# A minibinder against a Pseudomonadota kinase

An arginine juts from a helix of the target, a kinase from Pseudomonadota, beside a surface of small nonpolar side chains dotted with glutamates. A 65-residue minibinder covers this site, mostly with its third helix.

Target sequence: MLMVLGGLPGTGKTTIARELAARFPCAYLRIDTIEQALIRSAALEEVGPAGYAVACELARSNLALGMSVIADCVNPLPVTREAWRAVAASTSSGLLELEIVCSDPVEHRRRVESRKADISGHVPPTWEAVARHEYEAWTTSRLVIDSAVVSASEAATLILDRPRSQAAGE

Starting binder: SVDFFDDLSDSDRKVFKELFKKHFGDKELEDIDDSDFYASLSDSEYRRVMGIIISLFFKYYKRRR

Predicted complex (target, then binder):
Amino acid sequence: MLMVLGGLPGTGKTTIARELAARFPCAYLRIDTIEQALIRSAALEEVGPAGYAVACELARSNLALGMSVIADCVNPLPVTREAWRAVAASTSSGLLELEIVCSDPVEHRRRVESRKADISGHVPPTWEAVARHEYEAWTTSRLVIDSAVVSASEAATLILDRPRSQAAGE
Amino acid sequence: SVDFFDDLSDSDRKVFKELFKKHFGDKELEDIDDSDFYASLSDSEYRRVMGIIISLFFKYYKRRR
């Protein structure tokens, strides 16, 4: 199973992803971590899409071994969403596409502005950077989780207890 | 899906079309799910297709600048 947790910075996707990862054996792939490692070790000013390229290769390898994968990324574009779909399909793996949102804009801004770095060398974005972040509206099925309404623990329970009757990942 | 396909170069689009014909022959595009297409690819074919997808993301990234 590949679970892709998308959403803007400050929506709580990393907190939810960690809660999920604590509940079952999986590979947890956070693109921010991969990108910071590339910047730090290669002295790059920017990595472009290299974080997604690395994460997709690691996800495919783990899925092929029968390991579930959680991907933690913004997932902002049709092309990034297609990359994850190709990974899951190429390994005959189930796919769950999630969009983590925070429907309370005051709370979302507060979370972004009060956030502390949890990756060495990573500077969390300003609210202005989040507000102008490239993020195309979804035109395809996904599971929407509103972190203004549910806690990370409740979100993880909702995700894991979800019936597999929907065709969103196929 | 179809929406990123229109942004591909002619040569990259030809790669997708050739692989589709190789694995599904004269079947219509609407008769084959995107997931079945990706599942049909050999490891080397998958790497080629994924390279095209990631390169398109490079184009979106550069367009922001």
């Amino acid at each position: 199973m590949l679970m892709v947790l998308g959403g803007l910075p400050g929506t709580g996707k990393t907190t939810i992803a960690r809660e999920l990862a604590a509940r079952f054996p999986c590979a947890y792939l956070r693109i921010d971590t991969i990108e910071q490692a590339l910047i730090r070790s290669a002295a790059l000013e920017e990595v472009g899409p290299a974080g997604y390229a690395v994460a997709c290769e690691l996800a495919r390898s783990n899925l092929a071994l029968g390991m579930s994968v959680i991907a933690d990324c913004v997932n902002p574009l049709p092309v990034t969403r297609e990359a994850w779909r190709a990974v899951a399909a190429s390994t005959s793996s189930g796919l769950l596409e999630l969009e983590i949102v925070c429907s309370d804009p005051v709370e979302h801004r507060r979370r972004v502005e009060s956030r502390k770095a949890d990756i060495s060398g990573h500077v969390p974005p300003t609210w202005e950077a989040v507000a102008r972040h490239e993020y195309e509206a979804w035109t395809t099925s996904r599971l929407v989780i509103d972190s203004a309404v549910v806690s990370a623990s409740e979100a993880a329970t909702l995700i894991l207890d979800r019936p597999r009757s929907q065709a969103a990942g196929e | 899906s179809v929406d990123f396909f229109d942004d591909l170069s002619d040569s990259d689009r030809k790669v997708f079309k050739e692989l589709f014909k190789k694995h599904f022959g004269d079947k219509e595009l609407e008769d084959i799910d995107d997931s079945d297409f990706y599942a049909s690819l050999s490891d080397s074919e998958y790497r080629r297709v994924m390279g095209i997808i990631i390169s398109l993301f490079f184009k979106y990234y550069k367009r922001r600048r």

All structures here are models, and the effects on binding are computed estimates that no experiment has checked. Each round makes one change to the reference, the best design so far, and the change is carried forward only if it ranks better.

## Helix 3 and its charged partners

Round 1 changes binder tyrosine 46 to isoleucine. The tyrosine, in helix 3, lies against target Arg60, Ala86 and Ser90. Predicted affinity falls sharply. Isoleucine retains only Ser90, and new contacts elsewhere along the helix do not compensate. A short, branched side chain probably cannot span the surface that the ring covers.

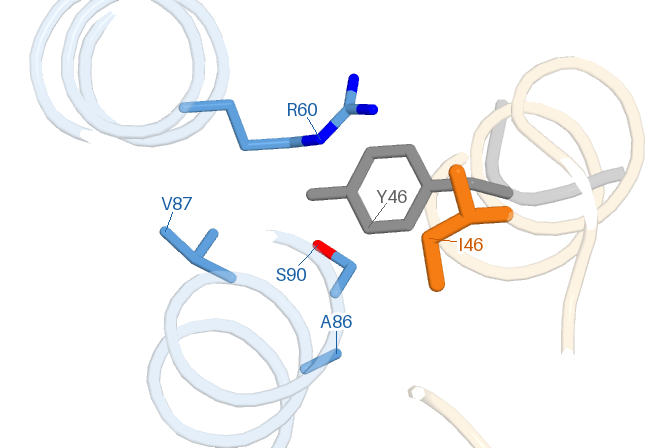
Tyrosine 46 (old, gray) to isoleucine (new, orange), with target Arg60, Ala86, Val87 and Ser90 in blue. These views use one predicted model apiece and draw its polar contacts as dashes; the text follows the consensus of the predictions, so the two can differ.

Round 2 changes binder arginine 64, which rests on target Glu134 at the end of helix 3, to lysine. The ranking hardly moves. Lysine keeps the positive charge but finds no stable partner, suggesting that this contact contributes little.

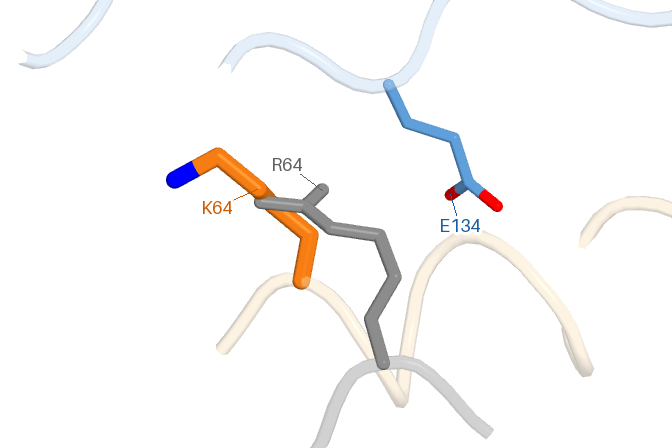
Arginine 64 to lysine, with target Glu134.

Binder Asp43, early in helix 3, forms a salt bridge with target Arg60. Round 3 changes this aspartate to serine, and the design ranks worse. Short, neutral serine only grazes Arg60. The salt bridges from binder Arg47 to target Glu57 and binder Arg65 to target Glu46 also disappear, although binder Arg64 gains one with target Glu134. Lost charge pairing is the likely cost.

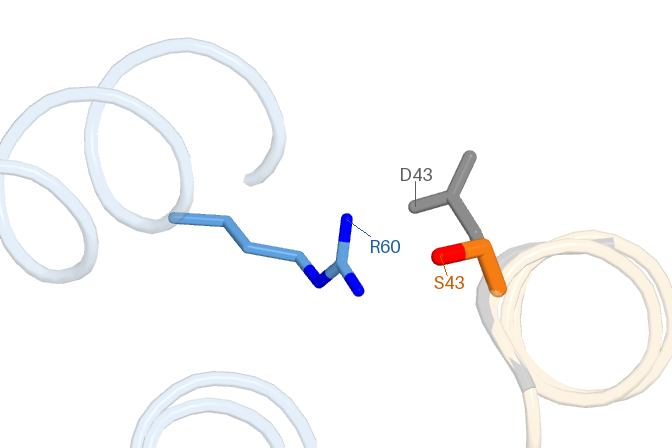
Aspartate 43 to serine, with target Arg60.

Round 4 changes binder tyrosine 46 to arginine, replacing the ring that meets target Arg60, Ala86 and Ser90. This is predicted to be very damaging. The variant cannot be placed on the target with confidence, so its contacts are unknown. Plausibly it suffers both from losing the ring and from bringing a positive charge near Arg60.

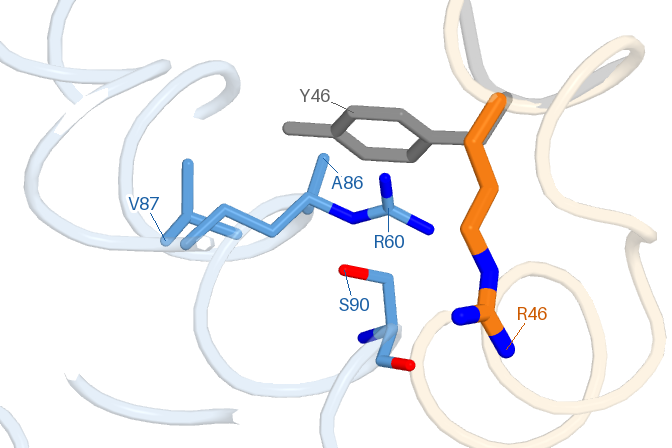
Tyrosine 46 to arginine, laid onto the earlier design's pose, with target Arg60, Ala86, Val87 and Ser90.

## The target's helical face

In round 5, the change is binder alanine 39 to threonine, at a helix 2 position that just brushes target Ala89. Predicted affinity falls. Threonine makes a hydrogen bond to the backbone of Ala89, while binder Arg65 loses its salt bridge to target Glu46. The new bond may not repay the cost of fitting a larger side chain here.

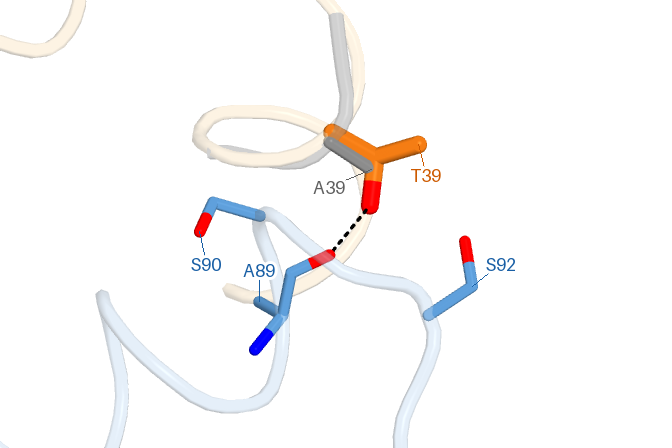
Alanine 39 to threonine, with target Ala89, Ser90 and Ser92.

Round 6 changes binder methionine 50, which sits against target Ala83 from the middle of helix 3, to asparagine. The variant is predicted to bind worse. Asparagine only skims target Cys56, Glu57 and Ala83. Binder Ile54 and Phe58 gain some packing, and binder Arg65 loses its salt bridge. A short polar amide probably fills this largely nonpolar space less well than flexible methionine.

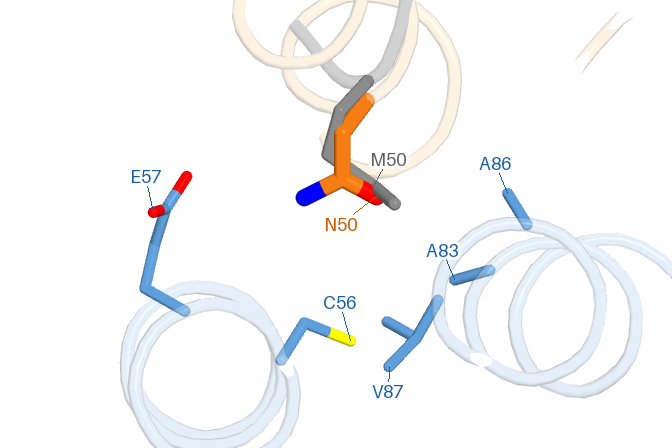
Methionine 50 to asparagine, with target Cys56, Glu57, Ala83, Ala86 and Val87.

Round 7 changes binder aspartate 43, the salt bridge partner of target Arg60, to asparagine. The design ranks worse. Asparagine still hydrogen-bonds to Arg60, but binder Arg47 no longer pairs with target Glu57. Since the amide is close to aspartate in size and shape, the negative charge appears to be what matters.

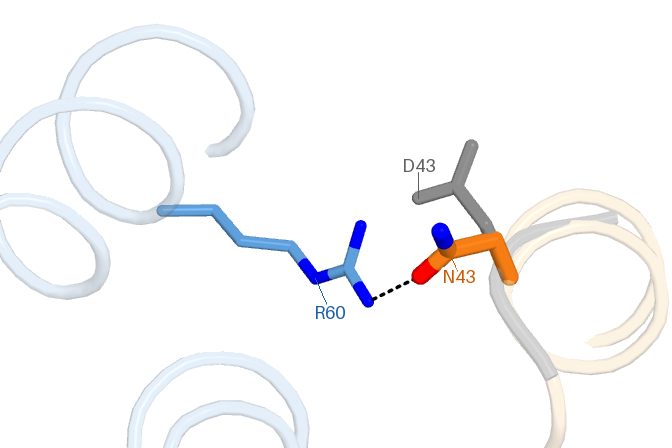
Aspartate 43 to asparagine, with target Arg60.

Round 8 changes binder alanine 39, in glancing contact with target Ala89, to phenylalanine. The change is predicted to be damaging. The ring reaches target Ser92, so the contacts alone do not explain the result. Together with threonine, it suggests that this position prefers a small residue.

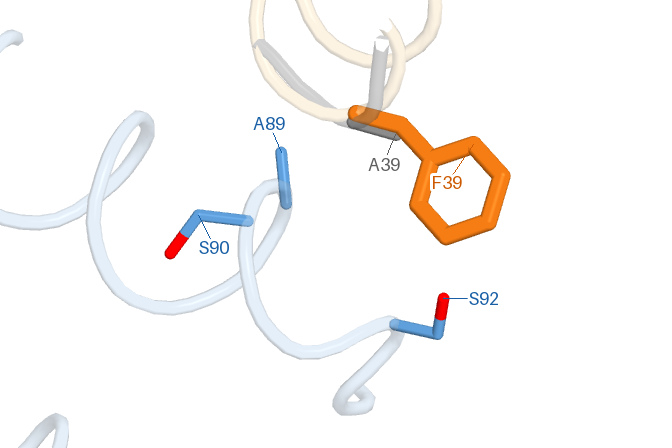
Alanine 39 to phenylalanine, with target Ala89, Ser90 and Ser92.

In round 9, binder aspartate 43 to leucine puts a hydrocarbon in place of the carboxylate paired with target Arg60. Predicted affinity drops. Leucine scarcely meets Arg60, binder Arg47 loses its bridge to target Glu57, and binder Ile54 leaves target Pro49. Every neutral replacement tried breaks that neighboring bridge, so Asp43 may organize a small network of charges.

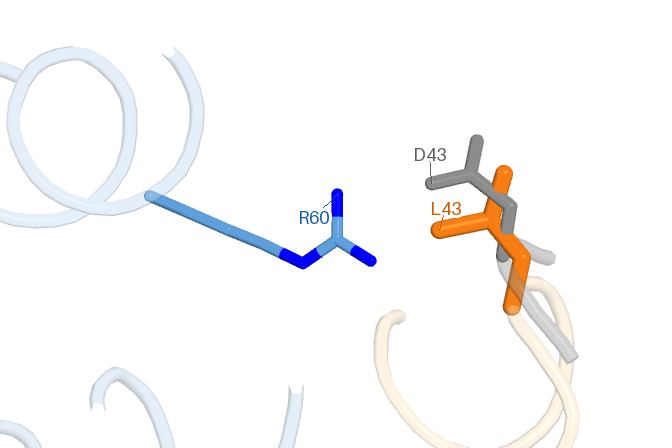
Aspartate 43 to leucine, with target Arg60.

Round 10 changes binder aspartate 34 to methionine. The aspartate, in helix 2, lies near target Glu82, which is also negative. The variant ranks better and becomes the reference. Methionine makes little contact with Glu82, so relief of repulsion is the likely benefit. Elsewhere, binder Tyr38 gains contact with target Arg85, binder Tyr61 meets target Pro49, and binder Arg64 forms a salt bridge with target Glu134, while binder Ile54 loses Pro49.

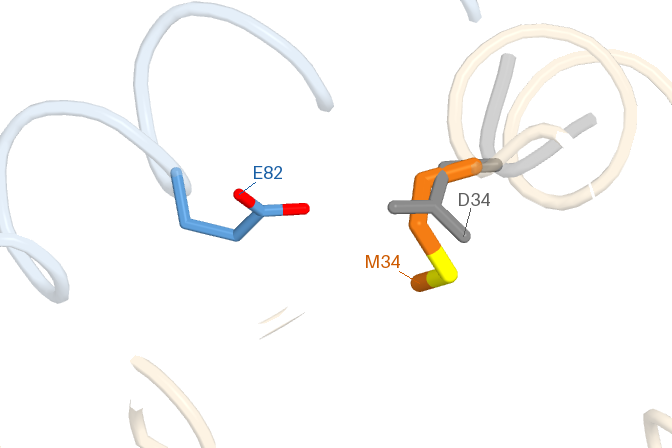
Aspartate 34 to methionine, with target Glu82.

## The target loop from Glu46 to Pro49

Round 11 changes binder phenylalanine 58, a helix 3 residue resting on target Pro49 and Ala50, to tyrosine. Predicted affinity is essentially unchanged. The ring now covers target Gly48 and Pro49, apparently exchanging one small contact for a similar one.

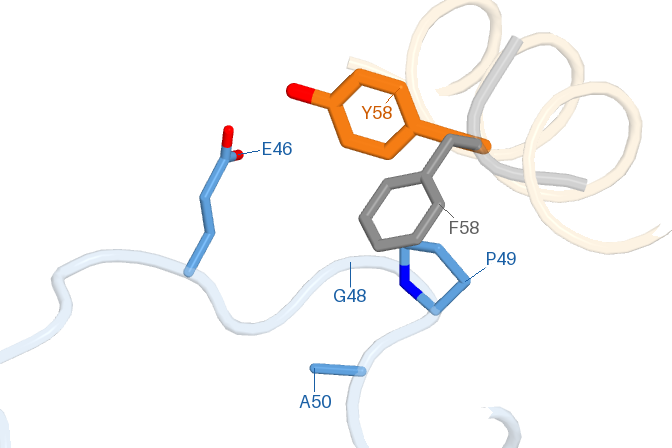
Phenylalanine 58 to tyrosine, with target Glu46, Gly48, Pro49 and Ala50.

The binder's C-terminal residue forms a salt bridge with target Glu46. Round 12 changes it, arginine 65 to leucine, and the design ranks level with the reference. Leucine lies against Glu46 and binder Ile53 gains target Val79, while binder Tyr61 and Arg64 lose some packing. A salt bridge at a chain end, probably mobile and exposed to water, may be worth little.

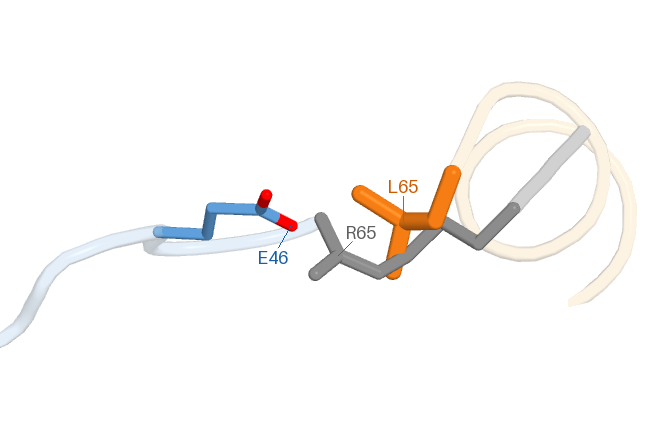
Arginine 65 to leucine, with target Glu46.

Round 13 changes binder tyrosine 61 to tryptophan, where helix 3 covers target Gly48 and Pro49. Predicted affinity rises, and Trp61 joins Met34 in the reference. Tryptophan keeps those contacts and extends to target Glu46. Glycine leaves the loop's backbone accessible, which likely suits a broader flat ring.

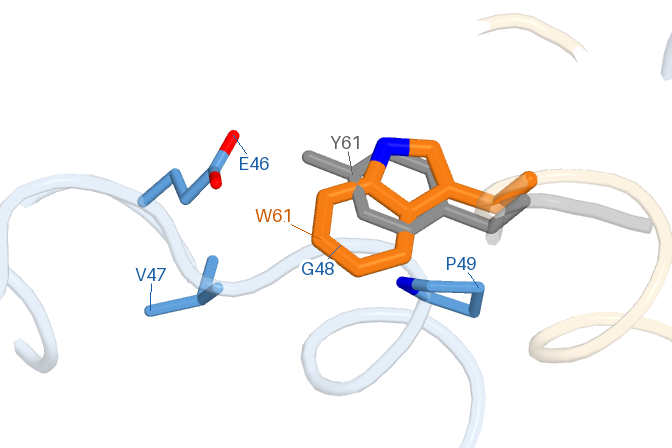
Tyrosine 61 to tryptophan, with target Glu46, Val47, Gly48 and Pro49.

## The binder's N-terminal loop and the flanks of helix 3

Round 14 changes binder aspartate 3 to glutamate. From the N-terminal loop, the aspartate makes only faint contact with target Pro78 and Thr139. The change is predicted to be advantageous and enters the reference. Glutamate settles against Pro78 and hydrogen-bonds to Thr139. The charge is the same, so the reach of the extra methylene probably explains the gain.

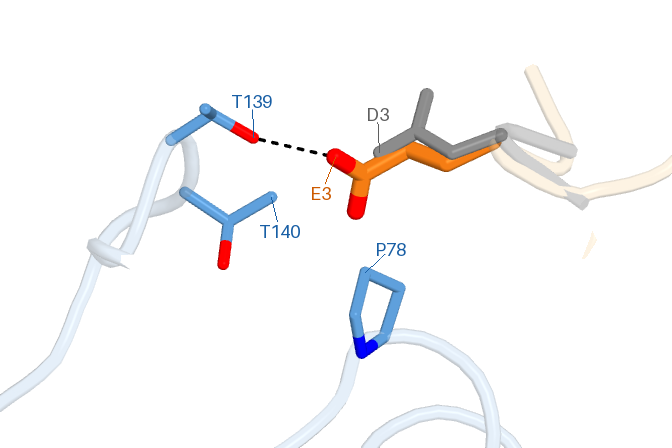
Aspartate 3 to glutamate, with target Pro78, Thr139 and Thr140.

Round 15 tries binder phenylalanine 58 to tyrosine in the updated reference, where the ring still contacts target Pro49 and Ala50. The two designs rank about equally. Tyrosine stays on Pro49 and hydrogen-bonds to the Ala50 backbone, perhaps merely replacing a bond to water.

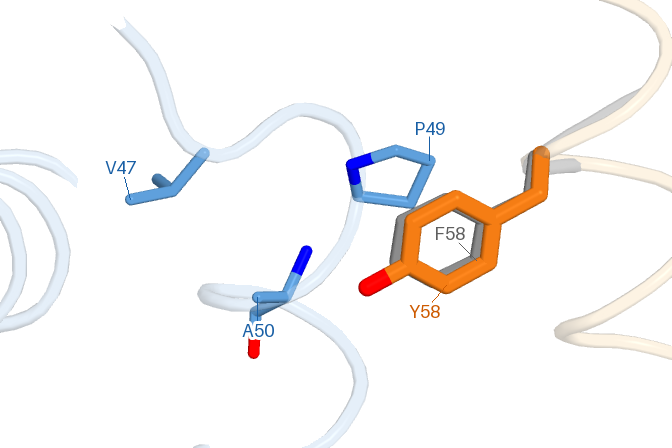
Phenylalanine 58 to tyrosine, with target Val47, Pro49 and Ala50.

Round 16 changes binder arginine 64 to asparagine. The arginine now both lies against target Glu134 and forms a salt bridge with it. The change is predicted to be tolerated, without gain. Asparagine hydrogen-bonds to Glu134 instead. As with lysine, the ranking seems insensitive to how this glutamate is engaged.

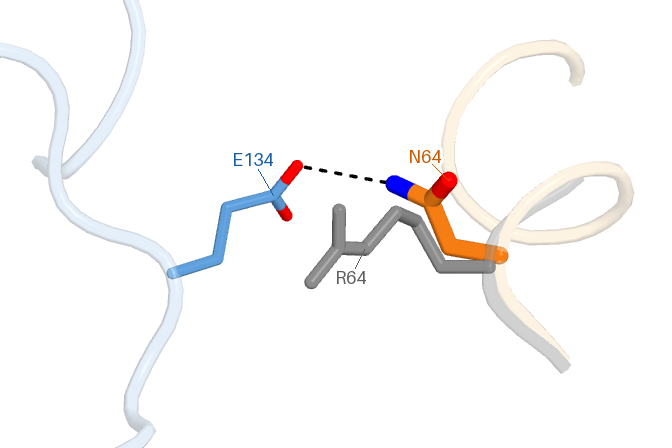
Arginine 64 to asparagine, with target Glu134.

Round 17 changes binder isoleucine 52, a helix 3 residue with no lasting target contact, to valine. Predicted affinity holds steady. Valine does not engage the target either, so trimming the side chain presumably leaves the interface alone.

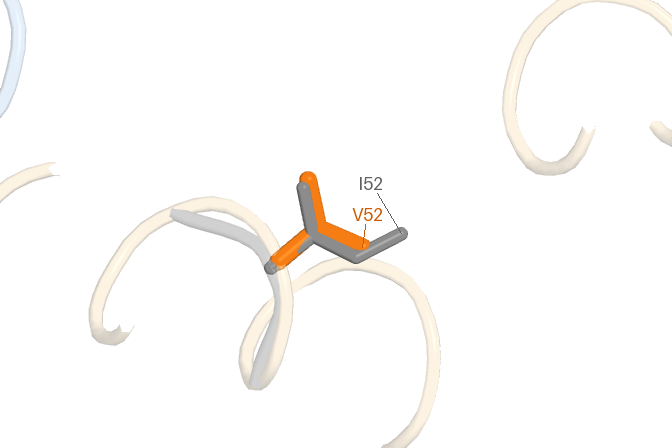
Isoleucine 52 to valine, with no target residue near enough to draw.

## The whole interface

The best design carries aspartate 34 to methionine, tyrosine 61 to tryptophan and aspartate 3 to glutamate. It ranks far better than the start, and its interface is predicted with confidence.

Final binder: SVEFFDDLSDSDRKVFKELFKKHFGDKELEDIDMSDFYASLSDSEYRRVMGIIISLFFKYWKRRR

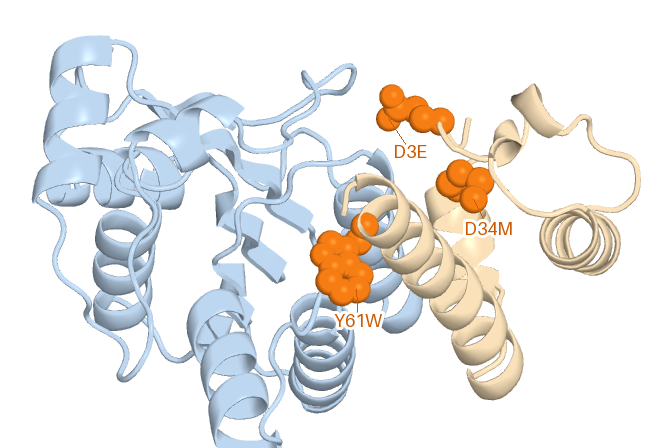
The final complex, with the target pale blue, the binder pale orange and side chains that differ from the start as orange spheres.

The predictions favor a helix that lays large nonpolar side chains over the target's small ones. On the binder, that means tyrosine at 46, methionine at 50 and a broad ring such as tryptophan at 61. Binder Phe57, against target Pro49, Tyr52, Leu77, Val79 and Thr80, and binder Tyr38, hydrogen-bonded to target Glu82, also look central, though no round tests them.

Charge preferences are local. The models favor aspartate at binder position 43 facing target Arg60, a neutral residue at 34 beside target Glu82, and the longer glutamate at 3 to reach target Pro78 and Thr139. Binder positions 52, 58, 64 and 65 tolerate the replacements tried.

The predictions argue against removing the ring at binder position 46, neutralizing 43, placing a short polar residue at 50 or enlarging Ala39, even when doing so adds a contact.